Editing a nanobody against a DUF721 domain-containing protein

Target, from unclassified Candidatus Peregrinibacteria: MPFVPLSTLIPKTAAKYALKETLEASWVVYQCTQILNTDFPQLASSLQVSRYKNKILTIQTQTACVAQEIKLNQANFAKALKQKGIIVNKISLKIGSK

Starting nanobody: QVQLQESGGGVVGPGGSLRLACAFSGRLSSRSIMAWFRQTPGEERDFVAAIDRSGDVTSYGDFVEGRFTITRDNAKNTVNLQMNFLKPEDTADYYCAAIDDDDDGNIFFYWGQGTQVTVSS

In silico complex, binder last:
Amino acid sequence: MPFVPLSTLIPKTAAKYALKETLEASWVVYQCTQILNTDFPQLASSLQVSRYKNKILTIQTQTACVAQEIKLNQANFAKALKQKGIIVNKISLKIGSK
Amino acid sequence: QVQLQESGGGVVGPGGSLRLACAFSGRLSSRSIMAWFRQTPGEERDFVAAIDRSGDVTSYGDFVEGRFTITRDNAKNTVNLQMNFLKPEDTADYYCAAIDDDDDGNIFFYWGQGTQVTVSS
Repeated sequence: MPFVPLSTLIPKTAAKYALKETLEASWVVYQCTQILNTDFPQLASSLQVSRYKNKILTIQTQTACVAQEIKLNQANFAKALKQKGIIVNKISLKIGSK
Repeated sequence: QVQLQESGGGVVGPGGSLRLACAFSGRLSSRSIMAWFRQTPGEERDFVAAIDRSGDVTSYGDFVEGRFTITRDNAKNTVNLQMNFLKPEDTADYYCAAIDDDDDGNIFFYWGQGTQVTVSS
């Protein structure tokens, strides 16, 4: 058998999986941002969709009032996401950021 | 701040080739991904290709069918998309993107301004 460096075999397999996972998460974050900008334009400057992992979408908000607005509209938001094929089991709201 | 600038777009006949380039500047982490997307008017952006920081791990949209190759040169801070056997349906605005995260796992998307590719009969 010709010599094949171990780093070539193992890191490429794990790195390919990580790339696909990152692309999928990043695409969801992008799509969620577009929906919020379209459906809640008054809030767009006061929030940031930051993460999607394990079907948990994380949104950072500047104030508790902005977080409350997202929470009150959570079902409509999840429905819009589902129509794009995006499944969200939980929206995690993080209030305040530097 | 991360800034991205595309070049290399233009008009080409069917079956032709174009090479897109993206120069990027600013701080990108060792986990950063560079990507190409494309968009036709009235449609959402569509994934074309992505490459990790190492330059060795790539992914392509299904419609690429082996016709495009993404490469990354970290010394020059560039990413390139070699497009061969171009078809009229490849006509679109092509956007370079950088995808990075912070230590808390928050994802950031940075976009270039786009470069037009037109494949005309």

Residues are numbered sequentially along each chain, not by an antibody scheme, and belong to the nanobody unless marked as the target's. All structures and outcomes here come from computation, and no affinity has been measured.

The site is largely helical. Ile33 in CDR1, Ala50 and Val57 in CDR2, and framework Phe47 cover a patch spanning target Ala15 to Leu23. CDR3 lies over target Ala25, Ser26 and Tyr30 and reaches a strand at target Ser50. In the framework, Phe37 meets target Trp27, Trp111 meets target Tyr30, and Glu44 forms a salt bridge with target Lys84. Each candidate is compared with the parent, meaning the best design so far, which changes only where stated.

1. Q: Phe108 in CDR3 only grazes target Gln48. Is predicted binding diminished in the p.Phe108His variant? A: No, it is essentially undiminished. The pose shifts and histidine finds no lasting contact, suggesting that the phenyl ring contributes little.

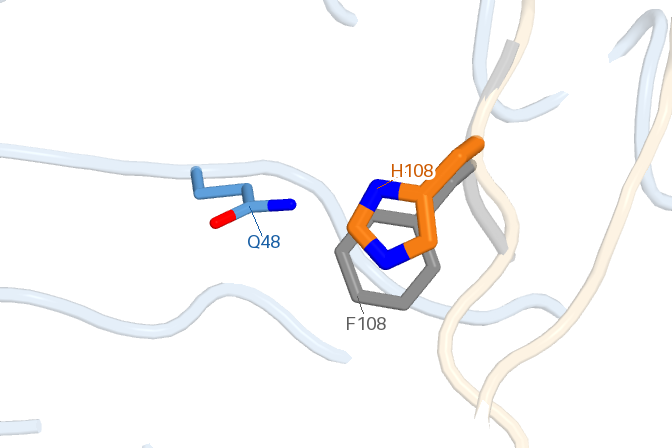
p.Phe108His near target Gln48, with the old side chain gray, the new one orange and target residues blue. In every panel, a dashed line is a polar contact in that particular model; the text goes by what most predictions agree on, which may be fewer bonds.

2. Q: Thr58 in CDR2 brushes target Lys16 and Leu19. Is p.Thr58Gln likely to harm predicted binding? A: No, it is likely neutral. Glutamine touches the same residues just as lightly, so its longer side chain apparently adds nothing.

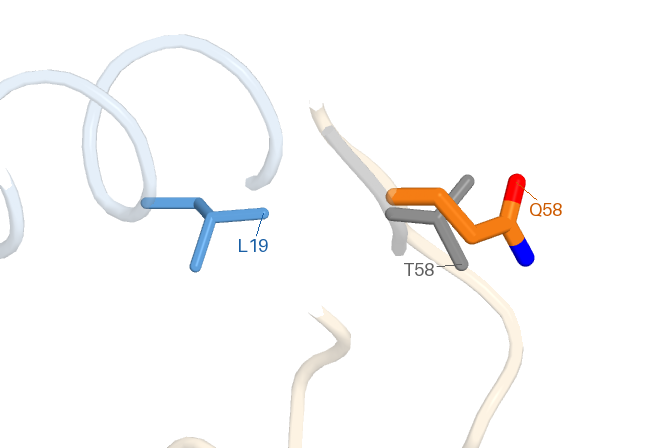
p.Thr58Gln beside target Leu19.

3. Q: Ala50 in CDR2 rests against target Leu23. With p.Ala50Ser, would you expect a stronger or weaker binder? A: Much weaker, with no reliable pose predicted. Serine adds only a hydroxyl, but burying that group against leucine without a hydrogen-bond partner is probably costly.

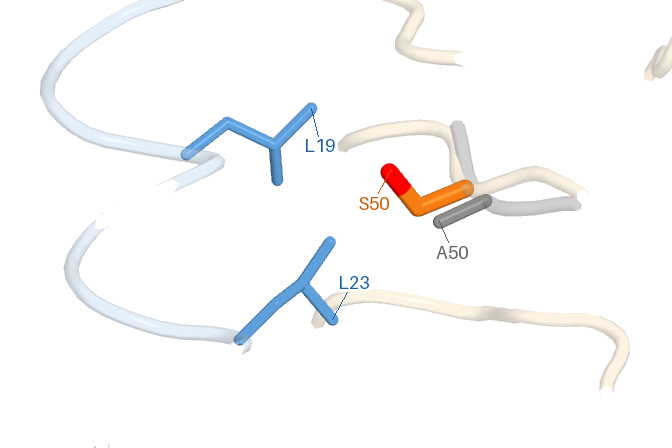
p.Ala50Ser with target Leu19 and Leu23.

4. Q: Ala50 contacts target Leu23, and nearby Ser59 skims target Leu19, Lys20 and Leu23. In CDR3, Ile99 sits against target Ser26 and Phe108 grazes target Gln48. Is predicted binding diminished by p.Ala50Leu, p.Ser59Gly, p.Ile99Thr and p.Phe108Met together? A: Yes, greatly, and the model cannot place the nanobody with confidence. Leucine may overfill the space at position 50, though the other edits could share the blame.

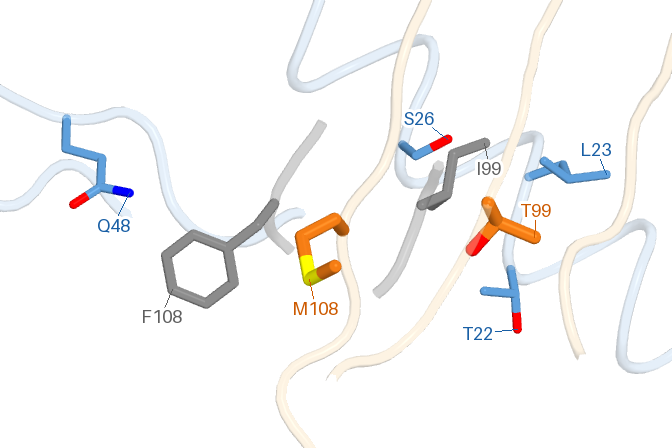
p.Ile99Thr and p.Phe108Met with target Thr22, Leu23, Ser26 and Gln48.

5. Q: Ile107 in CDR3 covers target Ala25 and Ser26 and makes a backbone-to-backbone hydrogen bond with target Ser50. Thr58 lightly touches target Lys16 and Leu19, Asp104 target Arg51, and Phe108 target Gln48. Are p.Thr58Asp, p.Asp104Asn, p.Ile107Pro and p.Phe108Tyr likely to harm predicted binding? A: Yes, they are likely harmful. In a different pose, Asp58 grazes target Lys12, Pro107 grazes target Thr22, and the other two hold no contact. Proline lacks a backbone NH and pairs poorly with strands, making it a plausible but unproven cause.

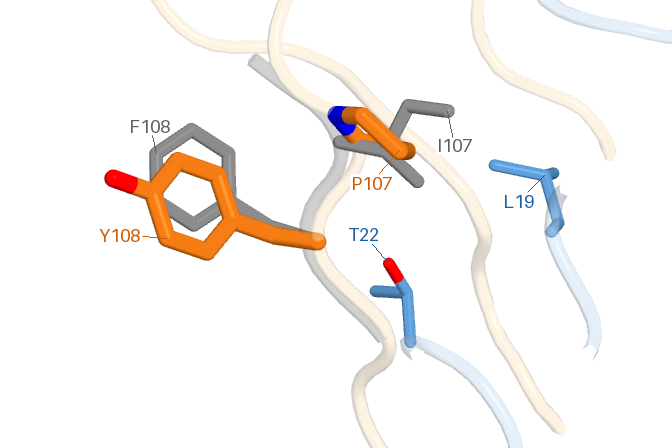
p.Ile107Pro and p.Phe108Tyr near target Leu19 and Thr22, with the parent laid onto the new pose.

6. Q: Ile33 nestles against target Leu19 and Thr22, while Asp104 just reaches target Arg51. Would p.Ile33Trp with p.Asp104Trp give a stronger or weaker predicted binder? A: Far weaker, and no dependable pose emerges. An indole ring may be too bulky for position 33, but neither edit is tested alone.

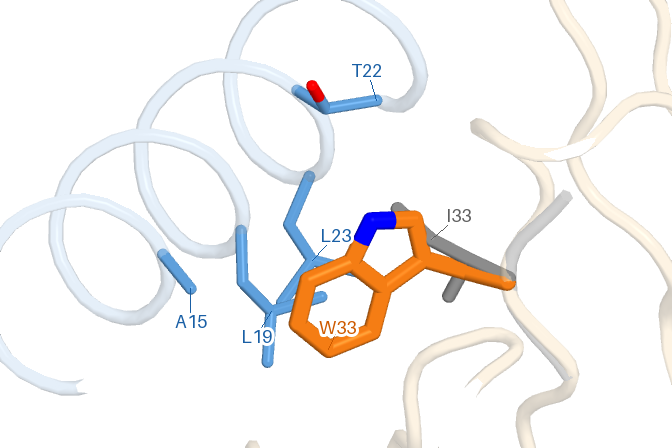
p.Ile33Trp laid onto the parent's pose, with target Ala15, Leu19, Thr22 and Leu23.

7. Q: Val57 lies against target Ala15, Lys16 and Leu19. Ile99 and Ile107 meet target Ser26, the latter also holding target Ala25 and Ser50, and Gly105 skims target Ser50 and Arg51. Is predicted binding diminished by p.Val57Gln, p.Ile99Leu, p.Gly105Asp and p.Ile107Ala? A: Yes, severely, leaving the pose uncertain. The edits remove three beta-branched side chains from the interface and a flexible glycine from CDR3, and any of these losses could matter.

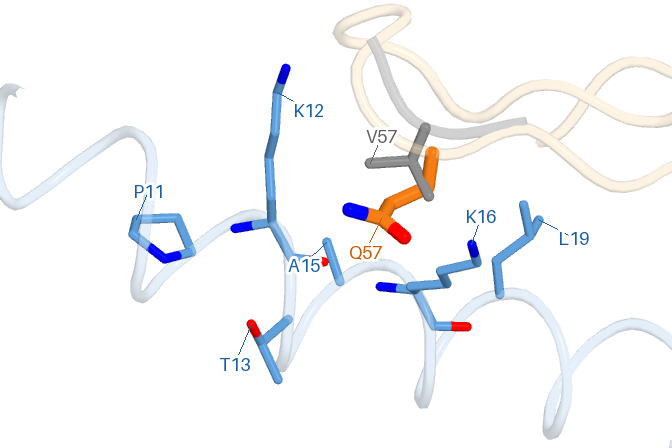
p.Val57Gln laid onto the parent's pose, with target Ala15, Lys16 and Leu19.

8. Q: Ile33 contacts target Leu19 and Thr22, and Val57 contacts target Ala15, Lys16 and Leu19. Asn106 in CDR3 touches and hydrogen-bonds to target Ser50, while Phe108 grazes target Gln48. Are p.Ile33Val, p.Val57Thr, p.Asn106Tyr and p.Phe108Lys likely to harm predicted binding? A: No, they are likely beneficial, and this candidate becomes the parent. Val33 and Thr57 keep the old contacts, Lys108 has no stable partner, and Phe37 loses target Trp27. Tyr106 spreads over target Ser50 and Arg51 and hydrogen-bonds to target Lys94. That extra reach may explain the gain, although the edits arrive together.

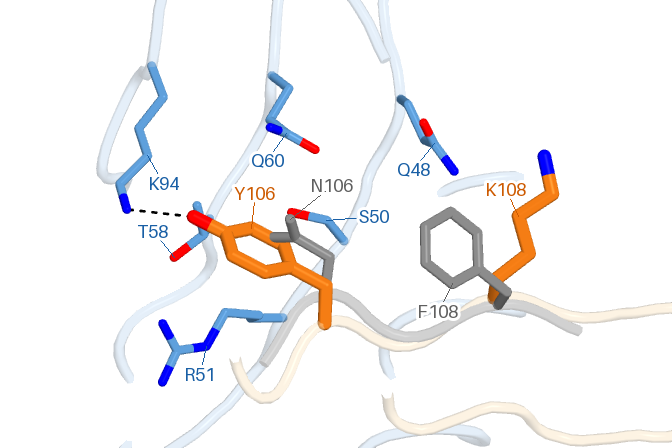
p.Asn106Tyr and p.Phe108Lys with target Gln48, Ser50, Arg51 and Lys94.

9. Q: Ile107 still covers target Ala25 and Ser26 and pairs with the backbone of target Ser50. With p.Ile107Thr, would you expect a stronger or weaker binder? A: Weaker, by prediction. The backbone bond survives, but the side-chain packing goes, as does the bond from Tyr106 to target Lys94. Isoleucine's hydrophobic bulk probably anchors the loop between helix and strand.

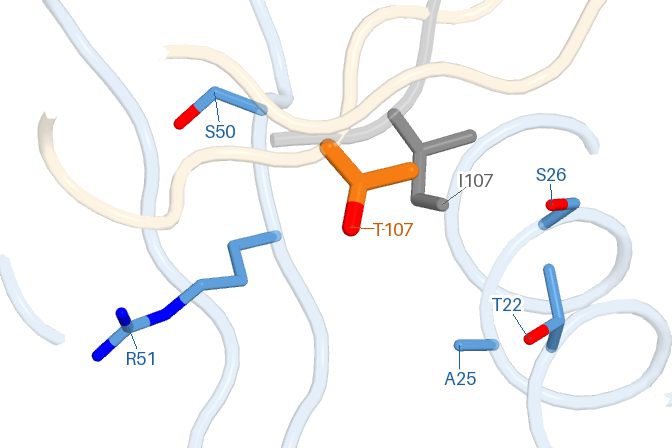
p.Ile107Thr with target Ala25, Ser26 and Ser50.

10. Q: Phe109 in CDR3 leans on target Ser26 and Tyr30. Is predicted binding diminished in the p.Phe109Asn variant? A: No, it is enhanced, giving a new parent. Asparagine stays against target Ser26 and hydrogen-bonds to both its side chain and its backbone. Phe37 regains target Trp27 and Ile99 picks up target Thr22, so removing the large ring may also let neighbours settle closer.

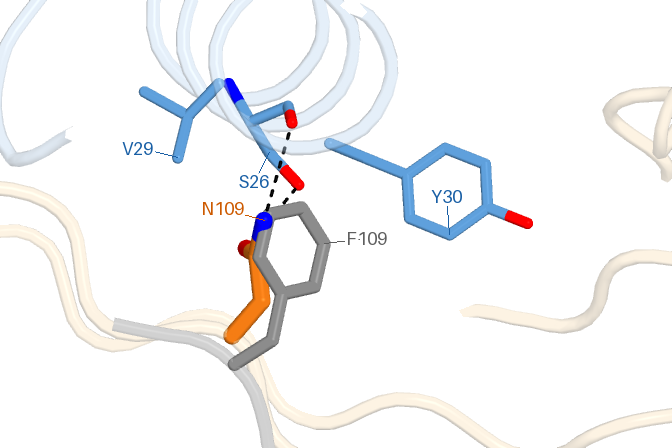
p.Phe109Asn with target Ser26, Val29 and Tyr30.

11. Q: Arg31 in CDR1 brushes target Ala18, Val33 and Thr57 flank target Leu19, and Tyr106 lies over target Ser50 and Arg51. Are p.Arg31Val, p.Val33His, p.Thr57Leu and p.Tyr106His likely to harm predicted binding? A: Yes, they are likely very harmful, and no convincing complex is modelled. Larger side chains at 33 and 57 may crowd the helix, but their effect cannot be separated from the rest.

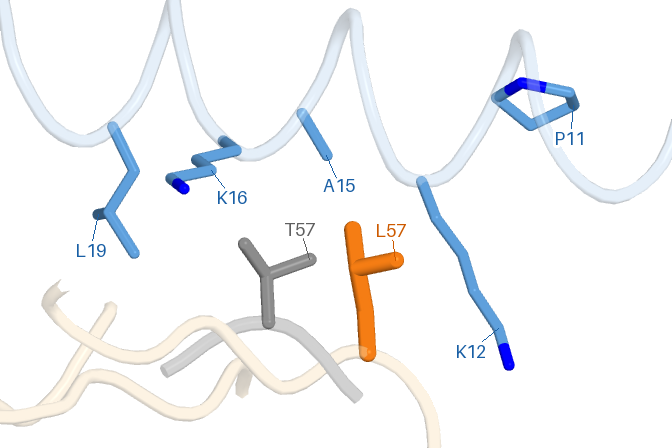
p.Thr57Leu with target Ala15, Lys16 and Leu19.

12. Q: Arg53 in CDR2 has no persistent contact, whereas Asp101 in CDR3 touches and hydrogen-bonds to target Thr22. Would p.Arg53Ser with p.Asp101Pro give a stronger or weaker predicted binder? A: Neither; it is comparable to the parent. Ser53 is equally uninvolved, and Pro101 rests on target Thr22 without the hydrogen bond, which therefore seems dispensable.

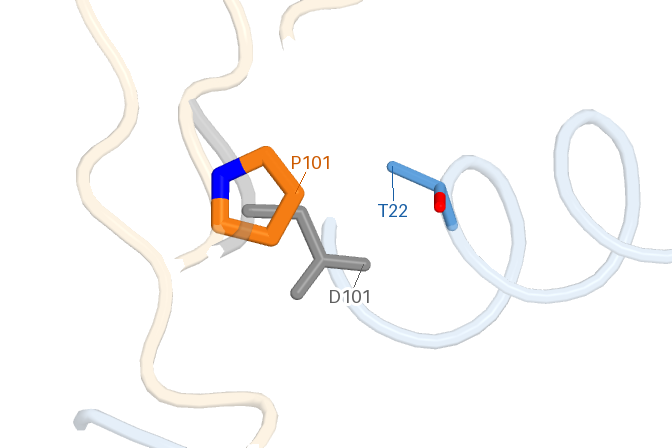
p.Asp101Pro beside target Thr22.

13. Q: Ala50 still faces target Leu23. In the present parent, is predicted binding diminished by p.Ala50Ser? A: Yes, sharply, and again no trustworthy pose is found. The same result in two backgrounds supports the idea that this spot needs a nonpolar side chain.

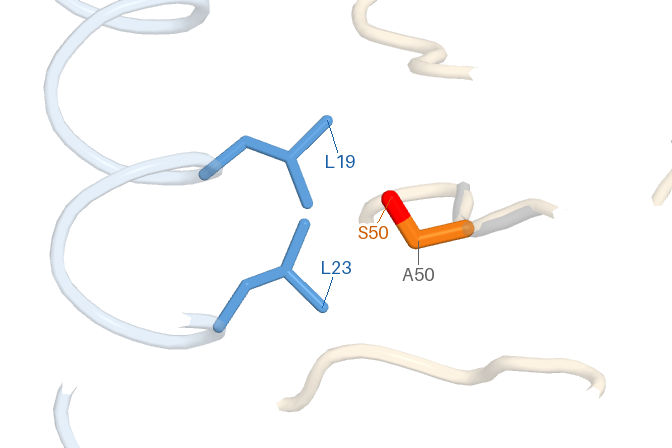
p.Ala50Ser laid onto the parent's pose, with target Leu19 and Leu23.

14. Q: Asp101 hydrogen-bonds to target Thr22, and Asn109 to target Ser26. Are p.Asp101Pro and p.Asn109Leu likely to harm predicted binding? A: No, they are likely beneficial, and both carry forward into a new parent. Pro101 only skims target Thr22 and Ile107 loses target Ser26, but Leu109 settles against target Tyr30. Leucine may supply hydrophobic contact without phenylalanine's bulk. Candidate 12 hints that proline contributes less, though neither edit is isolated.

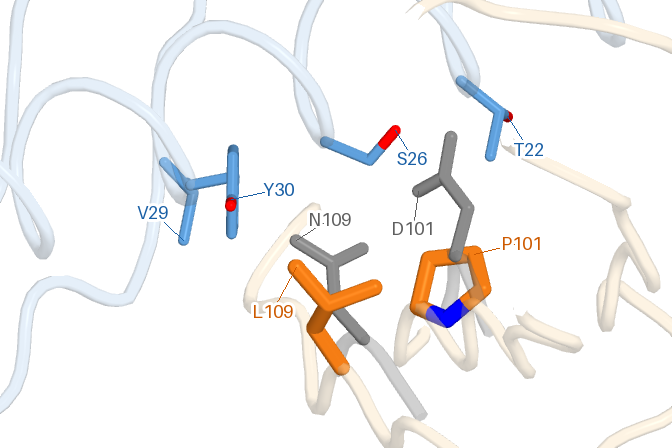
p.Asn109Leu and p.Asp101Pro with target Thr22, Ser26, Val29 and Tyr30.

15. Q: Ile99 contacts target Thr22 and Ser26, Asp104 has a backbone hydrogen bond with target Arg51, Gly105 skims target Ser50 and Arg51, and Leu109 meets target Tyr30. Would p.Ile99Leu, p.Asp104Tyr, p.Gly105Ser and p.Leu109Ser give a stronger or weaker predicted binder? A: Much weaker, and differently posed. Leu99 moves to target Leu19, and Tyr104 to target Lys20, Leu23 and Glu24. Ser105 pairs with the backbone of target Leu6, while Ser109 grazes target Met1 and Leu9. These contacts apparently cannot replace the original CDR3 fit.

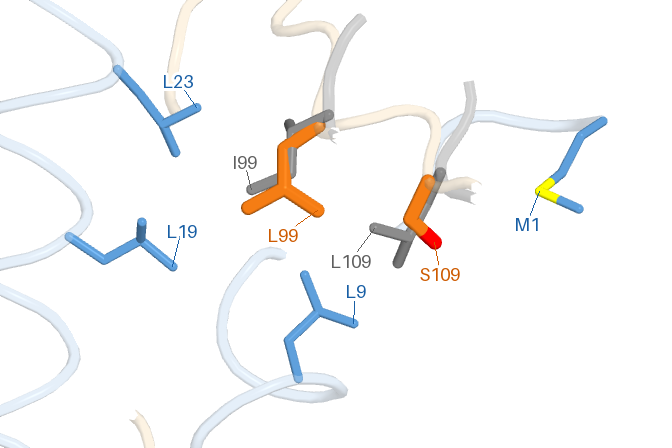
p.Ile99Leu and p.Leu109Ser with target Met1, Leu9, Leu19 and Leu23, the parent laid onto the new pose.

16. Q: Ser59 in CDR2 lightly touches target Lys16, Leu19 and Leu23. Is predicted binding diminished in the p.Ser59Val variant? A: No, it stays about the same. Valine presses more firmly on all three and adds target Lys20. The contacts do not explain why this brings no gain.

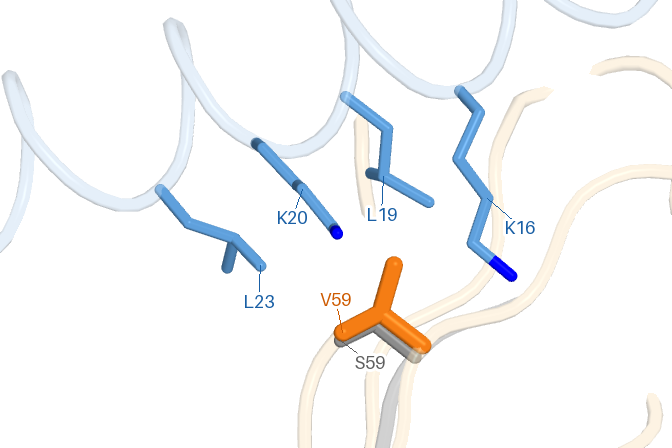
p.Ser59Val with target Lys16, Leu19, Lys20 and Leu23.

17. Q: Tyr106 lies across target Ser50, Arg51 and Lys94, hydrogen-bonding to the lysine. Is p.Tyr106Thr likely to harm predicted binding? A: Yes, it is likely harmful. Threonine reaches only target Ser50, although Ile107 regains target Ser26. This single edit suggests that tyrosine's broad ring and distant hydroxyl suit the strand surface.

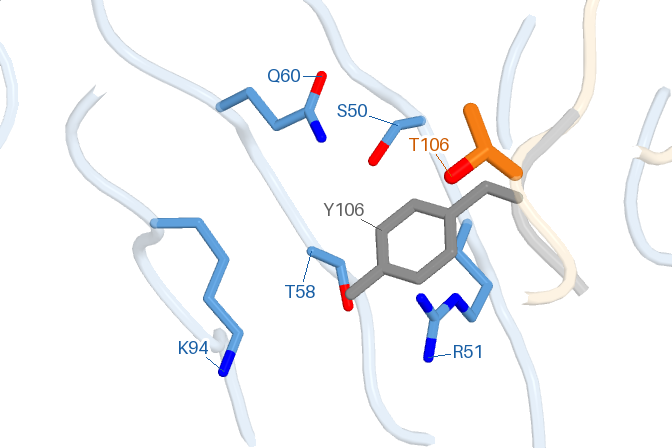
p.Tyr106Thr with target Ser50, Arg51 and Lys94.

18. Q: Thr57 contacts target Ala15, Lys16 and Leu19. In CDR3, Asp103 has no regular partner, Lys108 grazes target Gln48, and Leu109 meets target Tyr30. Would p.Thr57Val, p.Asp103Glu, p.Lys108Pro and p.Leu109Asn give a stronger or weaker predicted binder? A: Far weaker, with no credible pose. Val57 and Asn109 each appear in earlier parents, so suspicion falls on proline, which could distort the backbone beside Ile107. That remains an inference.

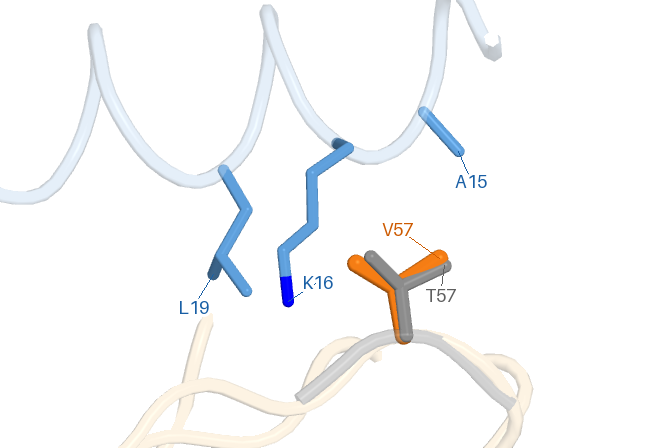
p.Thr57Val laid onto the parent's pose, with target Ala15, Lys16 and Leu19.

19. Q: Thr58 has a backbone hydrogen bond with target Lys16, and Ile99 contacts target Thr22 and Ser26. Ile107 holds target Ala25 and Ser50, and Leu109 meets target Tyr30. Is predicted binding diminished by p.Thr58Leu, p.Ile99Val, p.Ile107Asn and p.Leu109Ile? A: Yes, drastically, and the model settles on no clear pose. A polar residue at 107 is a likely contributor, given candidate 9, but the other edits may also count.

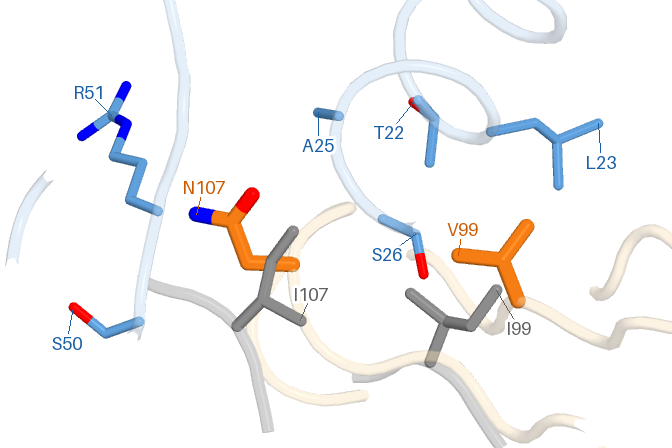
p.Ile107Asn and p.Ile99Val with target Thr22, Ala25, Ser26 and Ser50.

The best design overall is candidate 14, which has a confidently modelled interface and is predicted to bind far better than the start. Relative to the starting nanobody, it carries p.Ile33Val, p.Val57Thr, p.Asp101Pro, p.Asn106Tyr, p.Phe108Lys and p.Phe109Leu.

Final sequence: QVQLQESGGGVVGPGGSLRLACAFSGRLSSRSVMAWFRQTPGEERDFVAAIDRSGDTTSYGDFVEGRFTITRDNAKNTVNLQMNFLKPEDTADYYCAAIDPDDDGYIKLYWGQGTQVTVSS

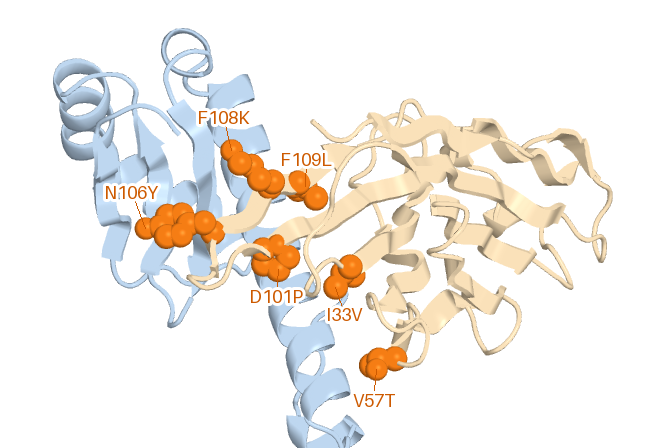
The final complex, with the target pale blue, the nanobody pale orange and side chains that differ from the start as orange spheres.

Against the helical patch from target Ala15 to Leu23, the predictions favor compact side chains: alanine at 50, and beta-branched residues such as Val33 and Thr57. In CDR3 they favor Ile99 against target Thr22 and Ser26, a hydrophobic Ile107 with its backbone paired to target Ser50, and Tyr106 reaching target Arg51 and Lys94. At 109, asparagine does better than phenylalanine, and leucine against target Tyr30 does best, in company with Pro101.

The framework, never edited here, completes the modelled interface. Phe47 meets target Leu23, Phe37 meets target Trp27, Arg45 and Trp111 meet target Tyr30, and Glu44 bonds to target Gln31 and Lys84.

Positions 53, 58, 59 and 108 accept some substitutions with little predicted effect. The clearest things to avoid are serine at 50 and threonine at 106 or 107. On the weaker evidence of combined edits, the predictions also disfavor larger residues at 33, 50 and 57, replacing Ile99 or Gly105, and proline at 107 or 108.